Variants of a minibinder against a TetR/AcrR family regulator

An arginine on a helix of the target marked the binding site: it hydrogen-bonded to the binder's backbone while lying against a phenylalanine and the terminal proline. The target was a TetR/AcrR family transcriptional regulator from the Terrabacteria group, and the 80-residue minibinder met it mainly through helices 3 and 4. All structures and effects on binding came from computation rather than experiment.

Target sequence: MVPPVGPGLDSTIASTGPSSTTTKEASVPEDTSRSGRKRQAIVEAATALFLDKGYQGTSMDEIASAAAVSKQTVYKHFADKERLFSAMILGTLTAVAEPFATEIRALTETEDVEKDLGELARSYVAAVLQPRVVQLRRLIISEAGRLPALTRAYYERAPERTLRGLADCFEHLAGRGLLKVDEPPVAAEHFAFLILGRLLDKALFYGLPEPFPEAELNRSAEAGVRVFLAAYRPR

Starting binder: SFKEEAKRILKEILDLLKDPDSSDDQIIAKIKELIKYAKDNPGEPDAKVIVLFAKFLVDLVKDGSSSREELVRAARLIVP

Computed backbone of the complex, before any changes:
């Protein structure tokens, strides 16, 4: 299941603060909130259609129908399909990849590297192997020939950004004497691919009609970390 | 370089998003600076995607539907 935090998140938190109940709400017009809900509905409908039928197989008319809005309303928010596709990418990455990047950065301050690497690994495999995240990755791969700029944008902002973050973190931990790392980028690749392993490879070929059991994800993460630490713990 | 300047503008956007006293108009104006910069450099490989993502961020700010924390997370993804 893909997280619900797609682009155009609804204003569900709006007006709950005690100091802003009357005055602040008057400064946010009803039309603005309704417009945001329509945009979110459009992006959600487009995402579902893109994942089901692909980029080429989805039309703006279908998106309008699925979102229960006029075609004119869709075009008011998104000039074309490419903008909708990019909104889907940004929304999914914001929901899944960015929180993981934040976890990586926090690891630089660890007081127990083995425990915290284990937690990071379990979080990583759980995030990457969500069915909707796998569906998006499969879709991006299938569109690589037709939409190379957006394919590159996905890779640079998710897999590559994660690897760079891990490399920076491992370099920092090595400087603290908590790991022995000669080539941080290589160590990052080892960490990531040891943990994702065959589960990601299988998911890319078969999709994920059902999520992997949590126990299976955890076993893969724990086994990957064990191998990583055998190579990278201090001597 | 193009990426270094884009990241500098992005840092200003992030600083505004994290400042509780900043207005949505200030944030939008700074995002539009990034959009203009990317549009002025159309030969750069990242320019189109930066424009696409930044324009969507403007829409999210205008909606009022996203928290500042959510906007920060989205903003960090605009420049690779």
């Amino acid at each position: 299941m893909v997280p619900p935090v797609g682009p155009g998140l609804d204003s569900t938190i709006a007006s709950t603060g005690p100091s802003s109940t009357t005055t602040k709400e008057a400064s946010v017009p009803e039309d603005t909130s309704r417009s945001g809900r329509k945009r979110q509905a459009i992006v959600e409908a487009a995402t579902a259609l893109f994942l089901d039928k692909g980029y080429q197989g989805t039309s703006m008319d279908e998106i309008a129908s699925a979102a229960a809005v006029s075609k004119q309303t869709v075009y008011k928010h998104f000039a074309d399909k490419e903008r909708l596709f990019s909104a889907m990418i940004l929304g999914t990455l914001t929901a899944v990849a960015e929180p993981f990047a934040t976890e990586i950065r926090a690891l630089t301050e660890t007081e127990d590297v083995e425990k915290d690497l284990g937690e990071l690994a379990r979080s990583y495999v759980a995030a990457v192997l969500q069915p909707r995240v796998v569906q998006l990755r499969r879709l991006i791969i299938s569109e690589a020939g037709r939409l190379p700029a957006l394919t590159r944008a996905y890779y640079e902002r998710a897999p590559e950004r994660t690897l760079r973050g891990l490399a920076d973190c491992f370099e920092h931990l090595a400087g603290r004497g908590l790991l022995k790392v000669d080539e941080p980028p290589v160590a990052a690749e080892h960490f990531a691919f040891l943990i994702l392993g065959r589960l990601l490879d299988k998911a890319l070929f078969y999709g994920l009609p059902e999520p992997f059991p949590e126990a299976e994800l955890n076993r893969s993460a724990e086994a990957g970390v064990r191998v990583f630490l055998a190579a990278y713990r201090p001597r | 370089s193009f990426k270094e300047e884009a990241k500098r503008i992005l840092k200003e956007i992030l600083d505004l998003l994290k400042d509780p006293d900043s207005s949505d108009d200030q944030i939008i104006a700074k995002i539009k600076e990034l959009i203009k910069y990317a549009k002025d450099n159309p030969g750069e490989p990242d320019a189109k995607v930066i424009v696409l993502f930044a324009k969507f961020l403007v829409d999210l700010v205008k909606d009022g539907s996203s928290s500042r924390e959510e906007l920060v997370r989205a903003a960090r993804l605009i420049v690779p």

Each step changed the incumbent, the best binder so far, and was compared with it.

Step 1. R76K ranked worse. Arg76, on binder helix 4, had formed a salt bridge with target Glu98. The shorter lysine still touched Glu98 and stayed near the like-charged target Arg105, but lost the bridge, which probably explains the decline.

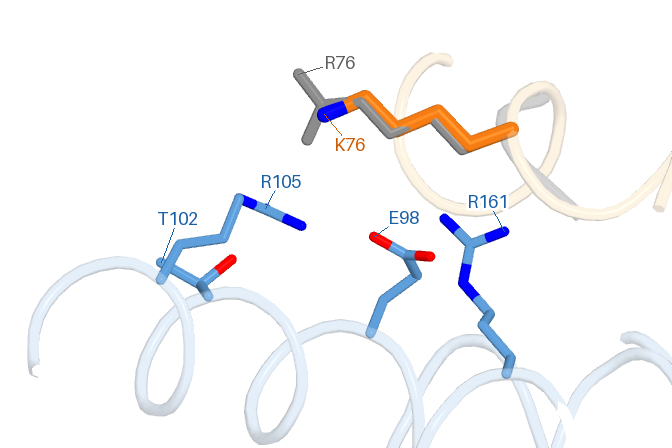
R76K near Glu98 and Arg105, with the old side chain gray, the new one orange and target residues blue. These views use one predicted model apiece and draw its polar contacts as dashes; the text counts only contacts that most of the models share.

Step 2. R73Q scored far below the incumbent. The helix 4 glutamine still touched target Glu98, but binder Arg76 lost its salt bridge there. Arg73 may both attract the glutamate and support its neighbour's pairing.

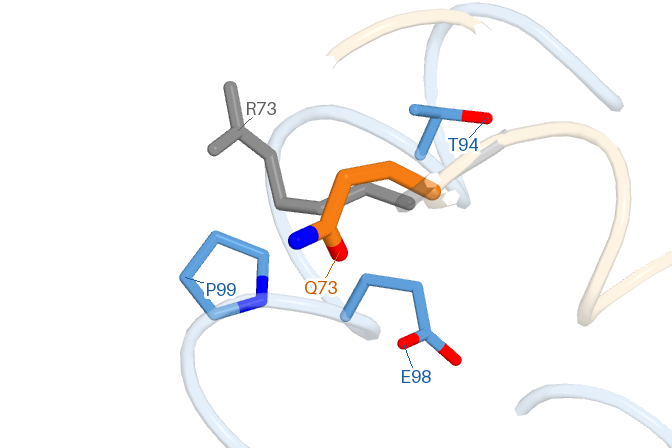
R73Q beside target Thr94, Glu98 and Pro99.

Step 3. V49M with K62H was predicted to be harmless. On helix 3, methionine kept valine's contacts with target Ala149 and Ala153 and also reached Leu150, with no net benefit. Binder position 62 only grazed target Thr32 as either residue.

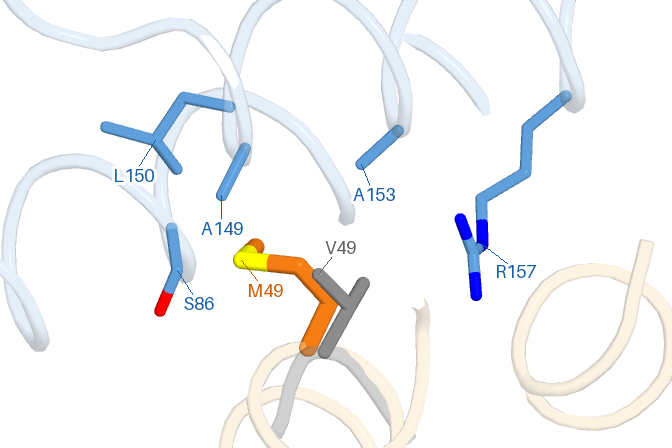
V49M beside target Ala149, Leu150 and Ala153.

Step 4. With F53M and L77Y, the modelled interface deteriorated sharply. On helix 3, methionine kept phenylalanine's contacts with target Leu90 and Arg157 but exchanged Ser86 for Ile89. On helix 4, tyrosine hydrogen-bonded to target Glu98 but gave up leucine's packing against Leu90 and Thr94. Either change could have spoiled the fit around Leu90.

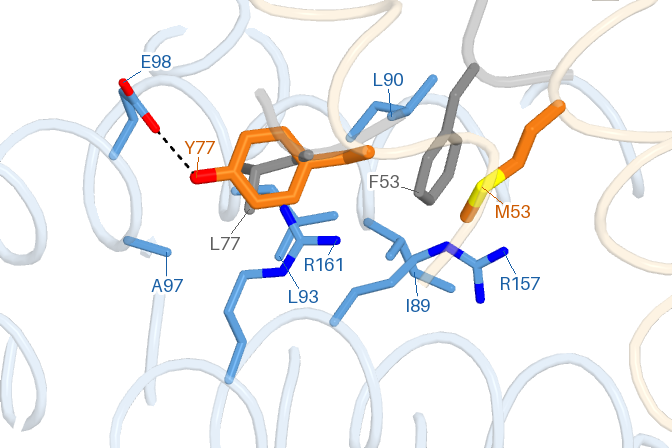
F53M and L77Y among target Ile89, Leu90, Glu98 and Arg157.

Step 5. K55F with R76E ranked far worse. Phenylalanine on helix 3 replaced a like-charge approach to target Arg83 with packing, and the binder shifted. Glutamate turned the salt bridge with target Glu98 into a meeting of negative charges, the likelier cause of the loss.

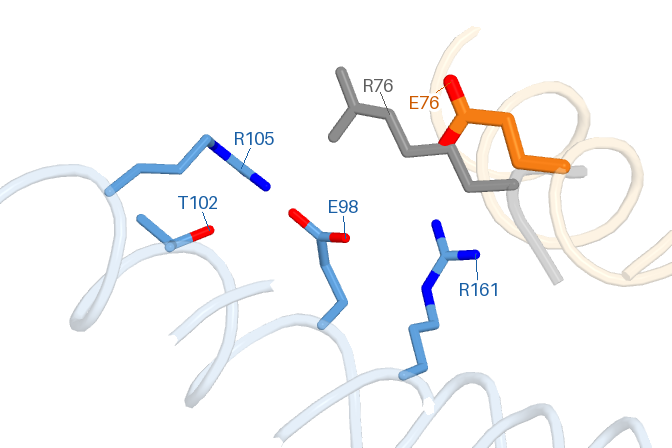
R76E near target Glu98 and Arg105.

Step 6. K62Q and D63N together scored far below the incumbent. Binder position 62 lost only a marginal contact. Asp63, on helix 3, had paired with target Arg39, whereas neutral asparagine merely lay against it and hydrogen-bonded to target Ser35, probably a poor exchange.

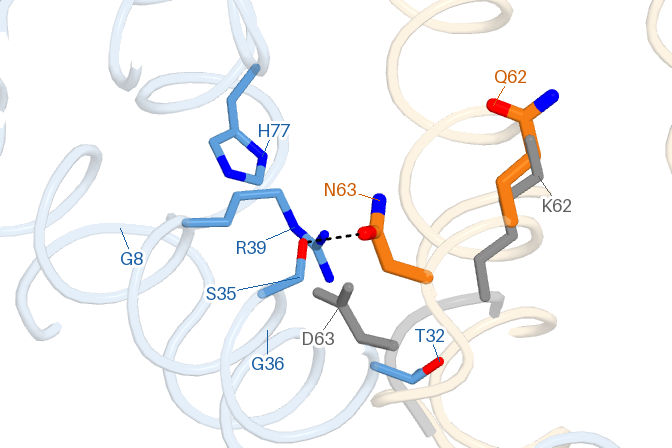
K62Q and D63N near target Thr32, Ser35 and Arg39.

Step 7. L77N ranked level with the incumbent. Leucine had touched target Leu90, Leu93, Thr94, Glu98 and Arg161. Asparagine kept the Leu93 contact and the backbone hydrogen bond to target Arg157, and a new hydrogen bond to Arg161 may have offset the lost packing.

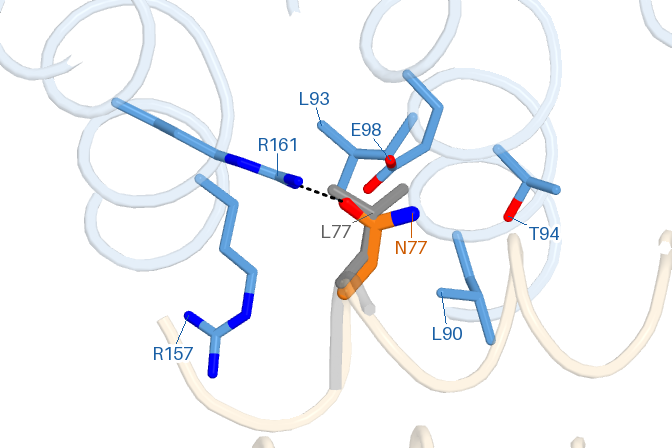
L77N among target Leu93, Arg157 and Arg161.

Step 8. D46A with V49R was predicted to be very harmful, and the binder could not be placed reliably. Alanine removed a helix 3 charge near target Glu156. Arginine put a long, charged side chain where valine had met target Ala149 and Ala153, plausibly a mismatch for that nonpolar patch.

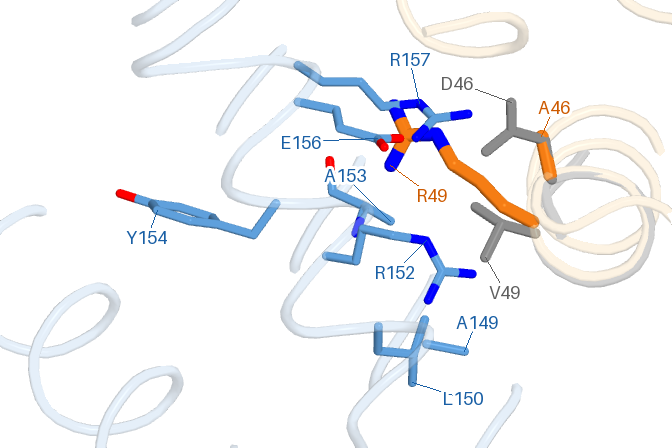
D46A and V49R laid onto the earlier pose, near target Ala149, Ala153 and Glu156.

Step 9. P80E ranked far worse and left the binding mode uncertain. The binder's terminal proline had rested against target Glu156 and Arg157. Glutamate may have been repelled by Glu156, or loosened a chain end that proline had restrained.

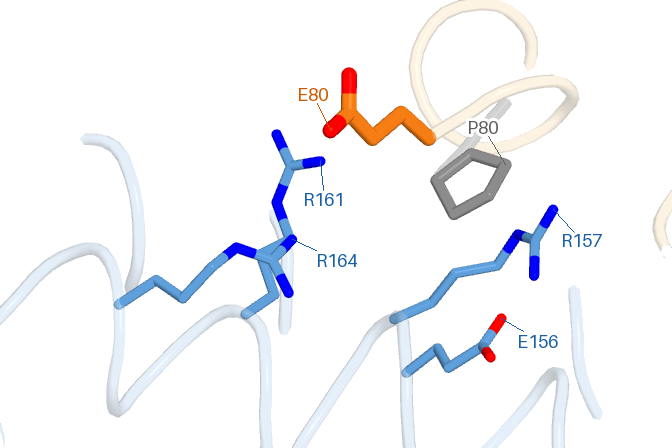
P80E near target Glu156 and Arg157.

Step 10. V49M alone scored about the same as the incumbent, still the starting design. Methionine again added target Leu150 to the two alanine contacts, suggesting that the patch accepted extra nonpolar bulk without rewarding it.

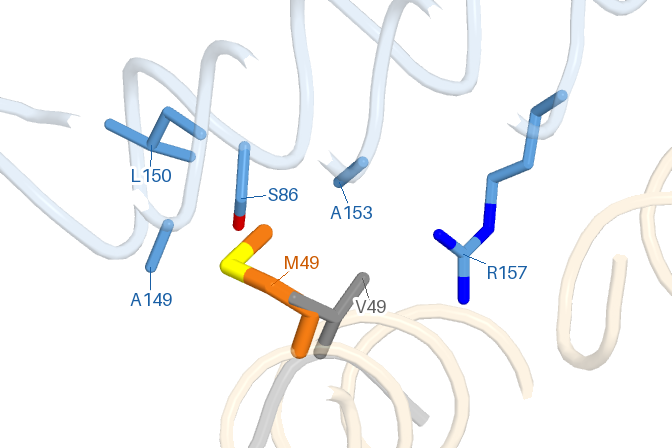
V49M facing target Ala149, Leu150 and Ala153.

Step 11. With E70Y the modelled interface improved, and the variant became the incumbent. The helix 4 glutamate had touched target Leu9, whereas tyrosine lay against target Pro3 and Thr94 in a shifted pose. An aromatic ring probably suited these uncharged surfaces better than a carboxylate.

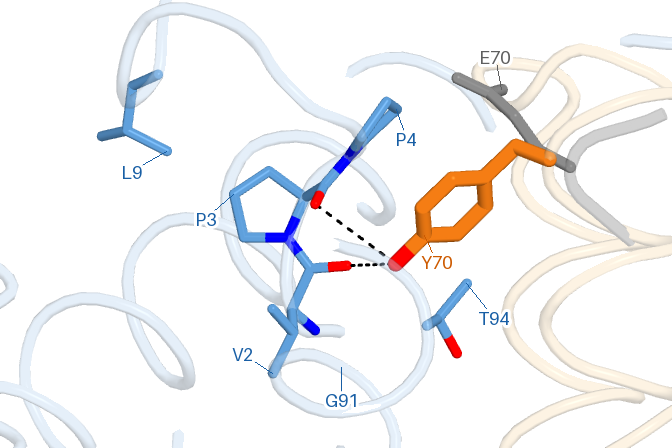
E70Y near target Pro3, Leu9 and Thr94.

Step 12. F56K with R73T scored far below the new incumbent, yielding no dependable complex. Phe56, on helix 3, had contacted target Val43, Phe78 and Ala87, nonpolar surroundings ill suited to lysine. Threonine removed the positive charge beside target Glu98, so both changes may have contributed.

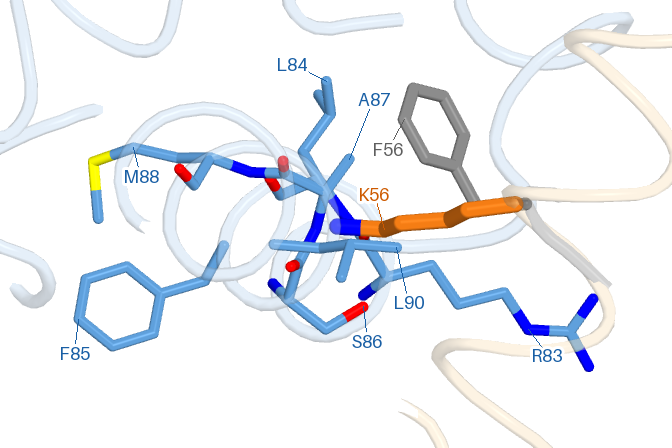
F56K laid onto the earlier pose, near target Arg83, Ala87 and Leu90.

Step 13. V49K and I78E together were predicted to be strongly harmful, and no reliable placement emerged. Lysine brought charge to the position facing target Ala149 and Ala153, echoing step 8. Ile78, on helix 4, had bonded to target Arg157 through its backbone, which leaves the glutamate's role unclear.

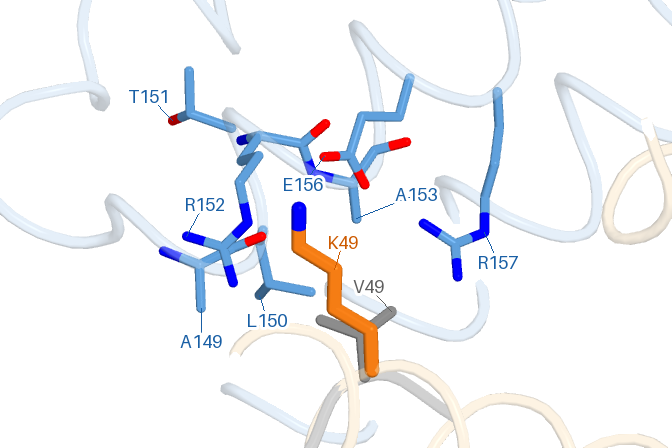
V49K laid onto the earlier pose, near target Ala149 and Ala153.

Step 14. L52N ranked far worse, with the binder's position unresolved. Leucine on helix 3 had lain against target Arg83 and Ser86. Although both are polar, their carbon atoms offer packing that asparagine probably could not exploit.

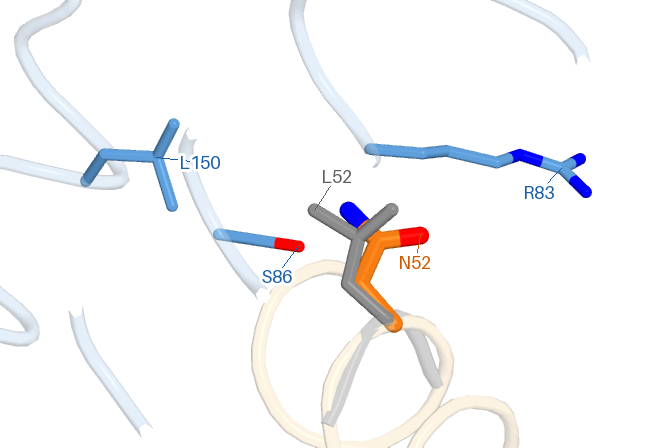
L52N laid onto the earlier pose, near target Arg83, Ser86 and Leu150.

Step 15. S66A left the ranking essentially unchanged and was not retained. This binder loop position brushed target Met1 before and Lys24 afterwards. The pose moved and binder Asp46 lost a salt bridge to target Arg157, at no evident cost.

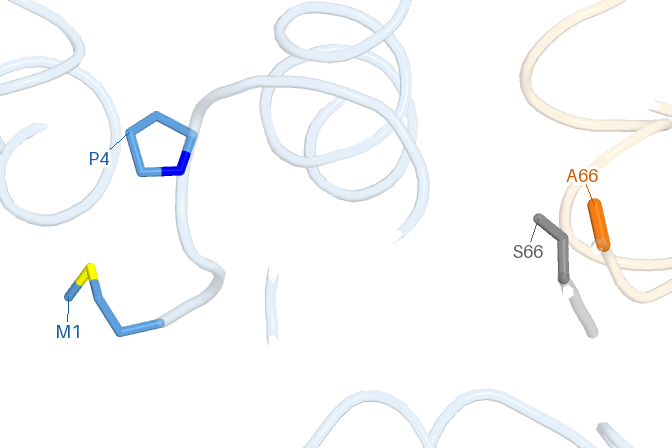
S66A near target Met1 and Pro4.

Step 16. With I50P and L52I, the modelled interface deteriorated severely, and no trustworthy pose remained. Binder Ile50 had scarcely reached target Arg157, but proline probably disrupted helix 3. Isoleucine's different branching may also have disturbed packing against target Arg83 and Ser86.

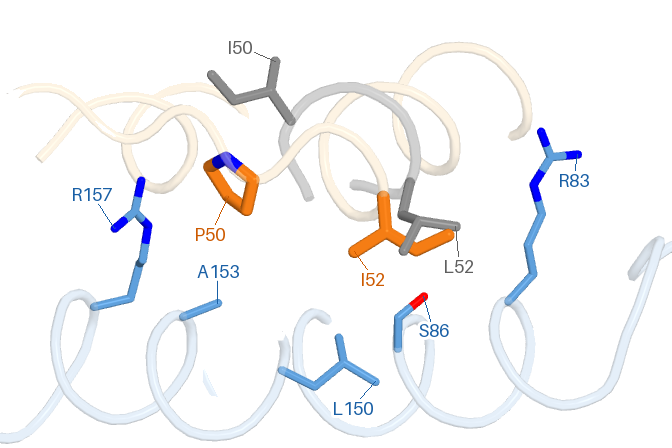
I50P and L52I near target Arg83, Ser86 and Arg157.

Step 17. K55E with F56V scored above the incumbent, and both changes were carried forward. Glutamate replaced a like-charge approach to target Arg83 with a salt bridge. As the binder shifted, valine kept target Ala87 and gained Leu90 while giving up Val43 and Phe78. The charge reversal is a plausible source of the gain, but neither change was tested alone.

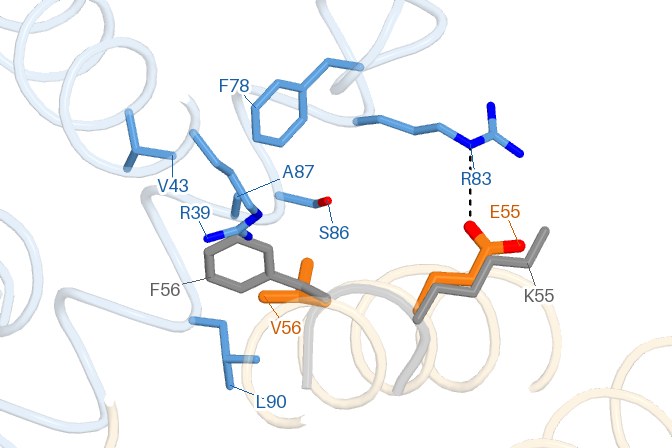
K55E and F56V among target Val43, Phe78, Arg83, Ala87 and Leu90.

Step 18. V79D was predicted to be harmless, and the incumbent stood. Valine in the binder's tail had only skimmed target Arg157. Aspartate made a backbone hydrogen bond to target Arg161, and binder Pro80 gained others to Arg161 and Arg164, perhaps too exposed to water to add much.

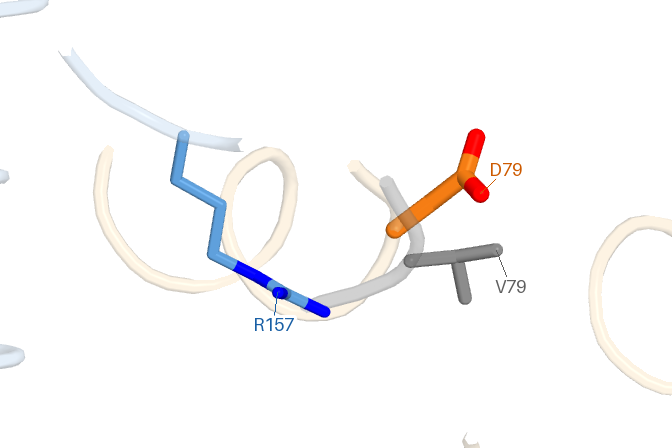
V79D beside target Arg157.

The best design was that of step 17, carrying E70Y, K55E and F56V. It ranked far better than the start, and its interface was predicted with confidence.

Final binder: SFKEEAKRILKEILDLLKDPDSSDDQIIAKIKELIKYAKDNPGEPDAKVIVLFAEVLVDLVKDGSSSREYLVRAARLIVP

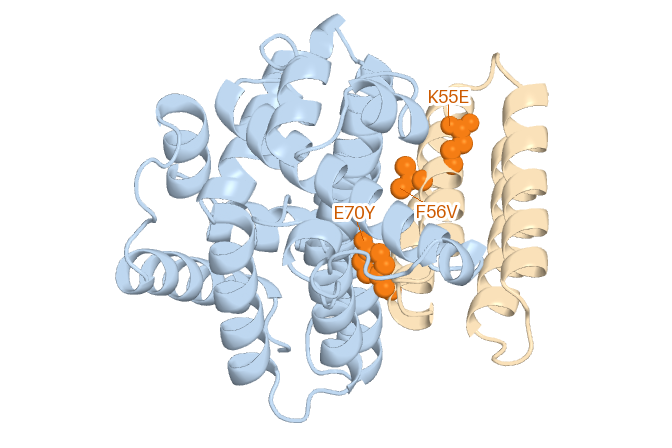
The final complex, with the target pale blue, the binder pale orange and side chains that differ from the start as orange spheres.

The predictions favored a nonpolar face on binder helix 3: valine or methionine at 49 against the target's alanine patch, leucine at 52, phenylalanine at 53 and a hydrophobic residue at 56, where valine sufficed alongside Glu55. Around this face they favored complementary charges, with binder Glu55 facing target Arg83, binder Asp63 facing target Arg39, and binder Arg73 and Arg76 facing target Glu98.

They also favored tyrosine at binder position 70 and proline at 80, while 77 accepted leucine or asparagine, both keeping the backbone bond to target Arg157. Extra contacts alone did not ensure a better rank. The features to avoid, several inferred from paired changes, were charge at 49 or 56, a polar residue at 52, proline within helix 3, glutamate at 80 and loss of the salt bridges to target Arg39 and Glu98.